# Minibinder design against a bacterial HD domain-containing protein

Target, a bacterial HD domain-containing protein: MGESRIERAVDYITKLFQGNGDGHDLSHSLRVYKNAMSIAKAEGQGEEEIIALSALLHDCDDHKLFHTENNANARSFLQEEGLSEERIEEICRNINSVSFSKNRGRVPETIEGKIVQDADRLEAIGAIGIARCFQFGGSHGRSLENSIEHFYDKLLLVSKELNTPSAKKMAEKRDKLMEEFLKEWGEEMN

Starting minibinder: LEISELTADEVRAGDALLAENGLDQDPQDPDLPEELDPAEADRRRRARRQILLANWRRIAEARQ

Modelled complex:
């Protein structure tokens, strides 16, 4: 009995991030995968394998960790798995549309790309978003007040740009949690 | 103006204003492909916020 392609993709990114990260990138990629598959099921659209691979591989060429060009790490895995060039290009286009599109207003061309972008954006909001915001601020010398400003400048706006109805619904609870957090913050700081 | 009251189009318009000013990338985005010098990152953060606040003020004034 052999591993599935999805299991092999998880093994691949596990090893890749083990050598070049602190484990947070792996757990992020796994949550994006889970979010993406949940969205796909609720939408009833998109090819599951394309969504799964795009989600799992979306950060494997992250410039902060790797010095690759043209999605080299993603392509290496997909070629070893024997995917057609057409399929590899589709997955790489999805990856590229997710990694750099959220500050430029671009919408992925495919339903699979839209689903994965939504899954990744959900990671910026809710409980995980609150934790990541302050972790980033602490690592970069931001004051607590500047970190709070980021909620209003960016994080509370994320849900309005989501592509799918299912992701928007998932975001409602995350937005409410962030709003409740900010209300309590204001009360404690005044 | 409550952030929850912004429409998707109003949010996108704010993004377009940032892009028009060369500030479309959030220097504090953990997914940013390159690290910026901290002083430059702070300058961009402040510039972005000024643009967003001015835009939200205009939206609030247009509604009433």
């Amino acid at each position: 009995m052999g591993e599935s392609r999805i299991e092999r993709a998880v093994d691949y990114i596990t090893k890749l991030f083990q050598g070049n990260g602190d484990g947070h990138d792996l757990s992020h990629s796994l949550r994006v995968y889970k979010n993406a598959m949940s969205i796909a099921k609720a939408e009833g659209q998109g090819e599951e394998e394309i969504i799964a691979l795009s989600a799992l591989l979306h950060d494997c060429d992250d410039h902060k960790l790797f010095h690759t060009e043209n999605n080299a790490n993603a392509r290496s895995f997909l070629q070893e798995e024997g995917l057609s060039e057409e399929r590899i290009e589709e997955i790489c286009r999805n990856i590229n549309s997710v990694s750099f599109s959220k500050n430029r207003g671009r919408v992925p061309e495919t339903i699979e790309g839209k689903i994965v972008q939504d899954a990744d954006r959900l990671e910026a909001i809710g409980a995980i978003g609150i934790a990541r915001c302050f972790q980033f601020g602490g690592s970069h010398g931001r004051s607590l007040e500047n970190s709070i400003e980021h909620f209003y400048d960016k994080l509370l706006l994320v849900s309005k740009e989501l592509n799918t109805p299912s992701a928007k619904k998932m975001a409602e609870k995350r937005d409410k949690l962030m709003e409740e957090f900010l209300k309590e913050w204001g009360e404690e700081m005044n | 103006l409550e952030i929850s009251e912004l429409t998707a189009d109003e949010v996108r318009a704010g993004d377009a204003l940032l892009a028009e000013n060369g500030l479309d990338q959030d220097p504090q985005d953990p997914d940013l492909p390159e690290e910026l010098d901290p002083a430059e990152a702070d300058r961009r953060r402040r510039a972005r916020r000024q643009i967003l606040l001015a835009n939200w003020r205009r939206i609030a004034e247009a509604r009433q």

All structures and binding outcomes here are a computer model's predictions, not measurements.

Candidate 1. Arg49Gln changed a residue in the binder's second helix that packed against and formed salt bridges with the target's Glu149 and Asp153. Predicted binding was much weaker than for the starting design, which was kept. The model could not place the variant reliably, probably because neutral glutamine cannot supply the charge that paired with this acidic patch.

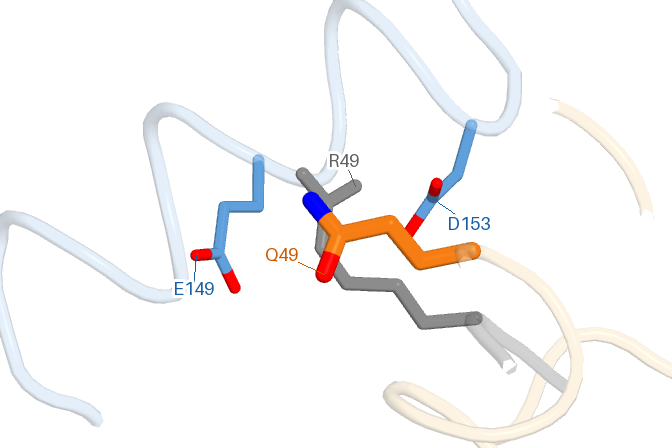
Arg49Gln beside target Glu149 and Asp153, with the old side chain in gray, the new one in orange and target residues in blue. In every panel, a dashed line is a polar contact in that particular model; the text follows the consensus of the predictions, so the two can differ.

Candidate 2. Ile3Val + Trp56Arg replaced an isoleucine in the binder's N-terminal loop, resting on target Leu156 and Leu157, and a second-helix tryptophan that only grazed target Tyr152, Asp153 and Leu157. The model rated this candidate more likely to bind, and it became the best design so far. Val3 packed against Tyr152 and Leu157, while Arg56 hydrogen-bonded to the Tyr152 backbone. Trading a loosely placed ring for that bond may have helped, but neither swap was tested alone.

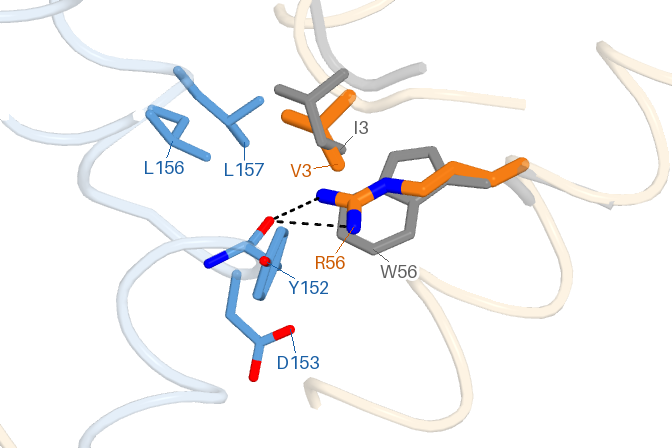
Ile3Val + Trp56Arg with target Tyr152, Asp153, Leu156 and Leu157.

Candidate 3. Gln28Met fell in the loop between the binder's helices, where glutamine lay against target Phe136 and His150. The swap was predicted to strengthen binding and was carried forward. Met28 packed against target Arg142, Asn146 and His150, suggesting that a flexible, nonpolar chain fitted well among these side chains.

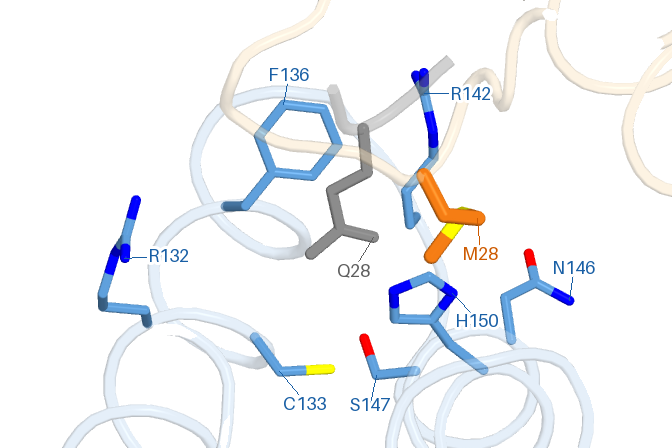
Gln28Met among target Phe136, Arg142, Asn146, Ser147 and His150.

Candidate 4. Met28Leu + Leu32Met altered that methionine and a leucine in the same loop that just brushed target Lys64. This was expected to be a far weaker binder than the best design so far, and both swaps were dropped. Leu28 kept Arg142 and His150 but missed Asn146, and Met32 only skimmed Lys64 and Ser101. Branched leucine may lack methionine's reach, although either swap could have been responsible.

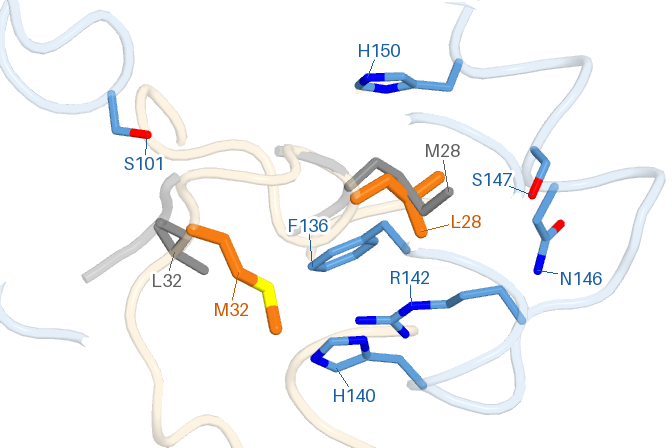
Met28Leu + Leu32Met near target Ser101, Arg142, Asn146 and His150.

Candidate 5. Val3Phe + Asp26Ala + Arg56Leu changed the binder's valine against target Tyr152, Leu156 and Leu157, a central-loop aspartate lightly touching target His150 and Lys154, and the arginine bonded to the Tyr152 backbone. Predicted binding fell sharply, and the candidate was set aside. No dependable pose emerged. Phenylalanine may have crowded its patch, and leucine's side chain cannot donate a hydrogen bond, but the effects could not be separated.

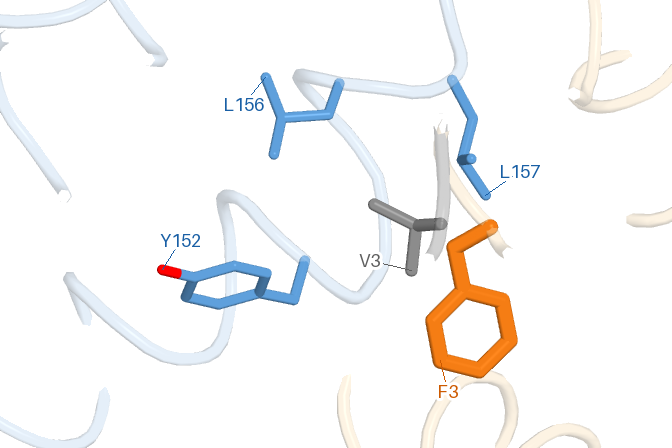
Val3Phe laid onto the earlier design's pose, with target Tyr152, Leu156 and Leu157.

Candidate 6. Arg49Glu reversed the charge of the binder arginine paired with target Glu149 and Asp153. By the model, the variant was far less likely to bind, so Arg49 stayed. The complex could not be modelled with confidence. Glutamate would be repelled by both acids, and together with the glutamine result this pointed to a need for positive charge here.

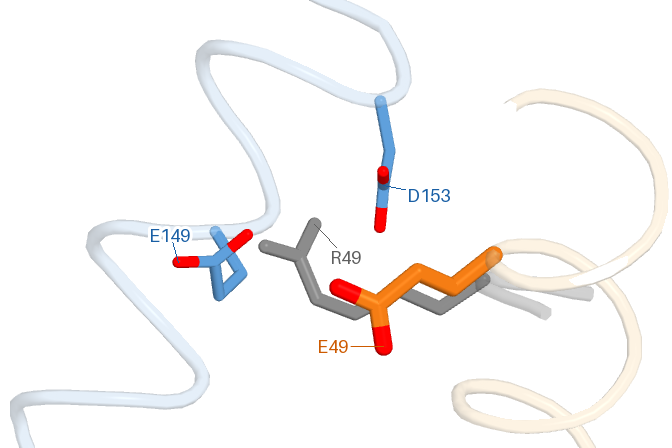
Arg49Glu beside target Glu149 and Asp153.

Candidate 7. Pro30Thr replaced a proline in the binder's central loop that packed against target Phe136 and hydrogen-bonded through its backbone to target Lys64. The swap was predicted to weaken binding greatly and was rejected. The binder shifted, Thr30 barely reached Lys64, and binder Pro27 lost its backbone bond to target Arg142. Proline's rigid ring had probably helped hold the loop in shape.

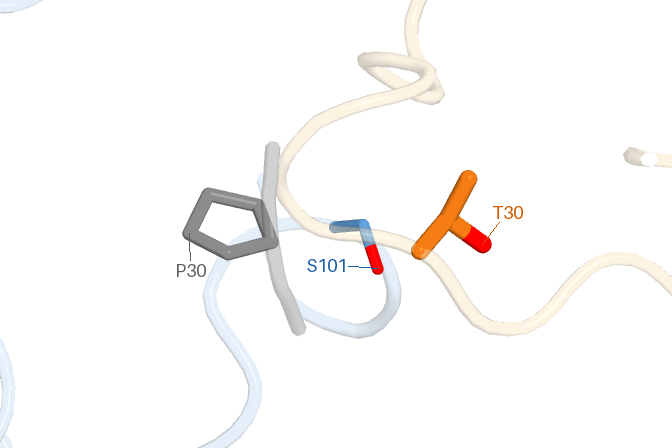
Pro30Thr near target Ser101, with the old binder laid onto the new pose.

Candidate 8. Met28Asp put an acid where the binder's methionine lay against target Arg142, Asn146 and His150. Predicted binding was weaker, and methionine was retained. Asp28 formed a salt bridge with Arg142 and still touched His150, but it missed Asn146, and the Pro27 backbone bond disappeared. The new charge pair apparently did not make up for the longer, nonpolar chain.

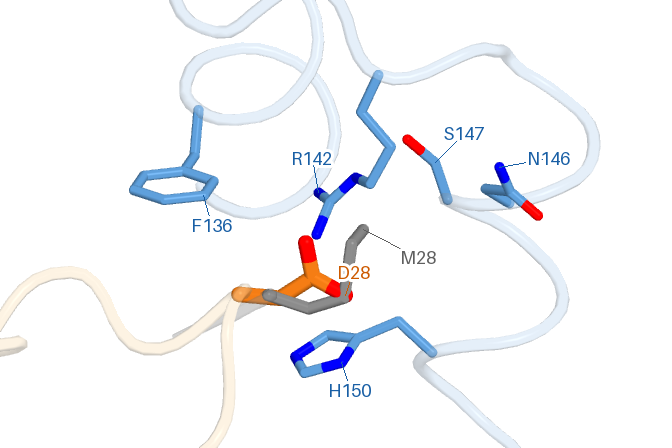
Met28Asp among target Arg142, Asn146, Ser147 and His150.

Candidate 9. Pro27Phe changed the central-loop proline whose backbone bonded to target Arg142. The result was expected to be a much weaker binder and was not kept. The model found no convincing placement. Since the original contact ran through the backbone, lost loop rigidity or added bulk was a plausible cause.

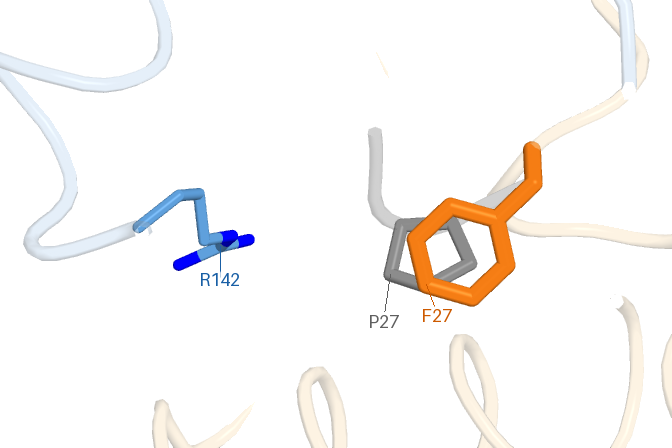
Pro27Phe laid onto the earlier design's pose, beside target Arg142.

Candidate 10. Arg45Leu replaced a second-helix arginine that packed against target Asn146 and formed a salt bridge with target Glu149. Predicted binding was stronger, making this the best design so far. Leu45 kept the Asn146 contact, and binder Met28, Pro38 and Ala41 gained packing with target Ser147, Gly141 and Arg142, respectively. A compact, neutral side chain may have let the helix settle closer, outweighing the lost salt bridge.

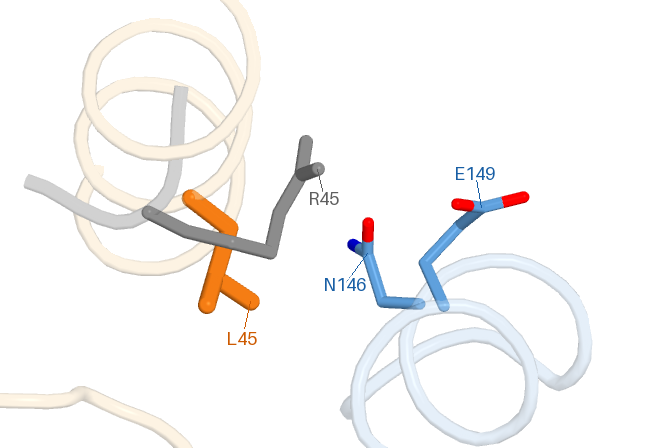
Arg45Leu with target Asn146 and Glu149.

Candidate 11. Glu5Asp + Asp15Arg + Leu53Arg changed an N-terminal glutamate that grazed target Lys160, a first-helix aspartate close to the like-charged target Glu161, and a second-helix leucine without steady target contact. The combination was more likely to bind, by the model, and all its swaps were carried forward. Asp5 remained peripheral. Arg15 packed against target Phe100 and formed a salt bridge with Glu161, Arg53 paired with target Glu149, and binder Asp26 paired with target Lys154. Better charge matching was the likely reason, though no swap was isolated.

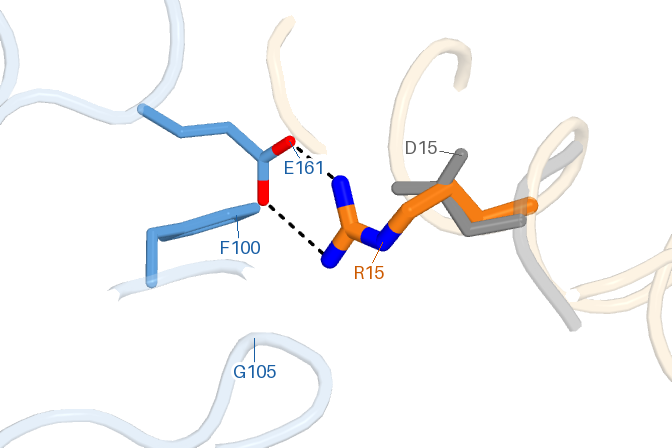
Asp15Arg with target Phe100, Gly105 and Glu161.

Candidate 12. Asp26Tyr + Pro27Tyr replaced the central-loop residues that held target Lys154 by a salt bridge and target Arg142 by a backbone bond. The pair was predicted to weaken binding severely and was discarded. No reliable pose was found. The loop had lost both a charge and a proline, and the failure resembled the earlier one with an aromatic ring at position 27.

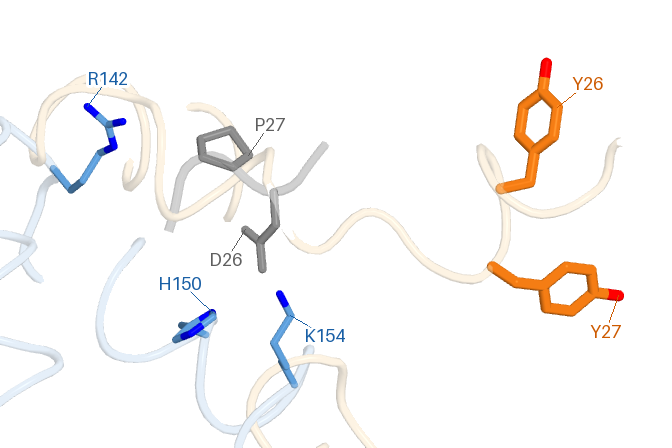
Asp26Tyr + Pro27Tyr laid onto the earlier design's pose, with target Arg142, His150 and Lys154.

Candidate 13. Val11Ala shortened a first-helix residue nestled against target Leu157, Lys160 and Glu161. Predicted binding was essentially unchanged, and valine stayed. Ala11 touched only Leu157, but binder Ala8 came to rest on Lys160, which may have offset the loss.

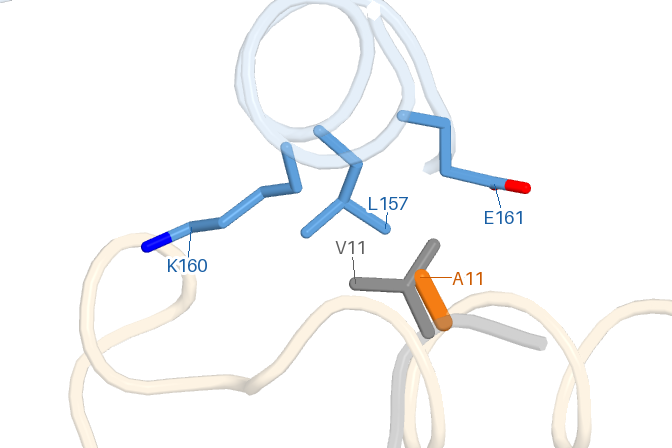
Val11Ala with target Leu157, Lys160 and Glu161.

Candidate 14. Pro38Gly removed a second-helix proline that lay against target Gly141. The model found the variant about as likely to bind, so it was not adopted. Gly38 made no lasting contact, while binder Met28 and Arg49 gained packing with target Asn146. The Gly141 contact therefore seemed dispensable.

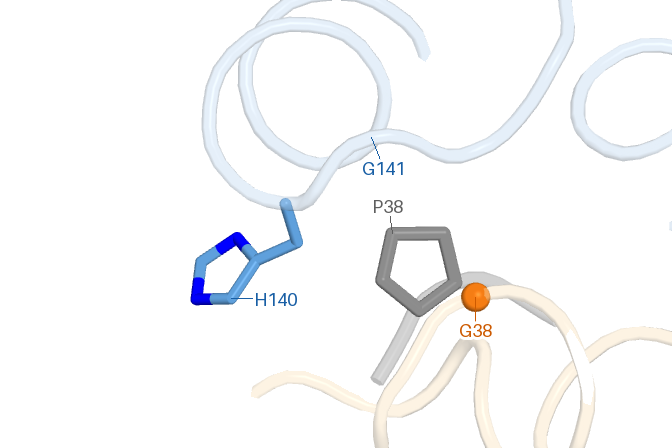
Pro38Gly near target His140 and Gly141.

Candidate 15. Ser4Arg changed an N-terminal serine whose backbone hydrogen-bonded to target Lys160. This was expected to be a far weaker binder, and serine was kept. The model gave no trustworthy pose. A long, positive side chain may have crowded the site or repelled Lys160.

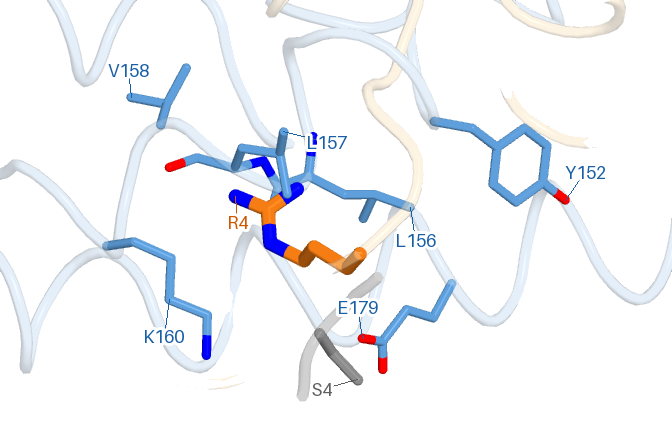
Ser4Arg laid onto the earlier design's pose, with target Leu156, Leu157, Lys160 and Glu179.

Candidate 16. Arg15Ala + Pro30Leu replaced the binder arginine contacting target Phe100 and Glu161 and the proline contacting target Lys64 and Phe136. Predicted binding was much weaker, and neither swap was kept. Ala15 had no steady partner, and binder Arg12 also lost its salt bridge with Glu161. Leu30 preserved the proline's contacts and added target Arg132, yet the Pro27 backbone bond vanished, as it had with Pro30Thr. Lost charge pairing, a reshaped loop or both could explain the result.

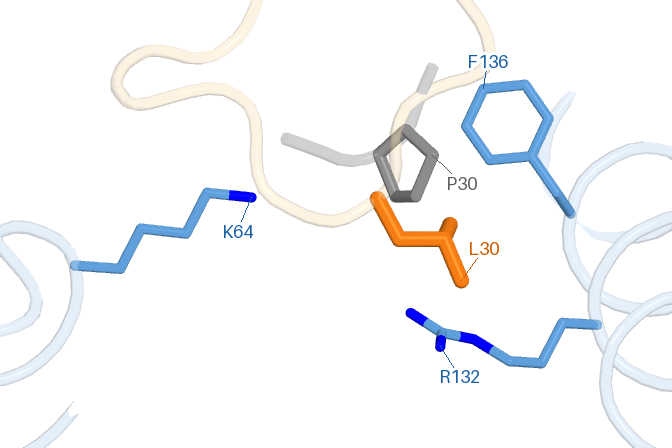
Pro30Leu with target Lys64, Arg132 and Phe136.

The best design overall was candidate 11, predicted to bind far more strongly than the starting design. It carried Ile3Val + Glu5Asp + Asp15Arg + Gln28Met + Arg45Leu + Leu53Arg + Trp56Arg.

Final sequence: LEVSDLTADEVRAGRALLAENGLDQDPMDPDLPEELDPAEADRRLRARRQILRANRRRIAEARQ

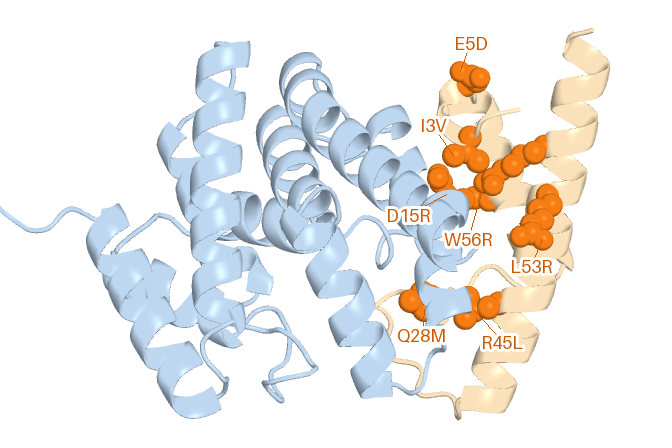
The final complex, with the target in pale blue, the binder in pale orange and side chains that differ from the start as orange spheres.

The predictions favored positive binder side chains facing the target's acids. Arg49, beside Glu149, had the clearest support, although its final contacts were packing with Glu149 and a hydrogen bond to Asn146. Arg53 paired with Glu149, Arg12 and Arg15 paired with Glu161, and Arg56 bonded to the Tyr152 backbone, but none of these was tested alone. Binder position 45 was an exception, where leucine against Asn146 was preferred to arginine.

In the binder's central loop, the model favored acidic Asp26 near target Lys154, flexible and nonpolar Met28 against Arg142 and His150, and prolines at 27 and 30 with backbone bonds to Arg142 and Lys64. At the N-terminus it favored a modest hydrophobic residue at 3 against Leu156 and Leu157, and a small Ser4 beside Lys160. Binder positions 11 and 38 tolerated smaller residues. The predictions argued against removing the charge at 49, replacing either central-loop proline, shortening Met28 to an acid, or putting arginine at 4.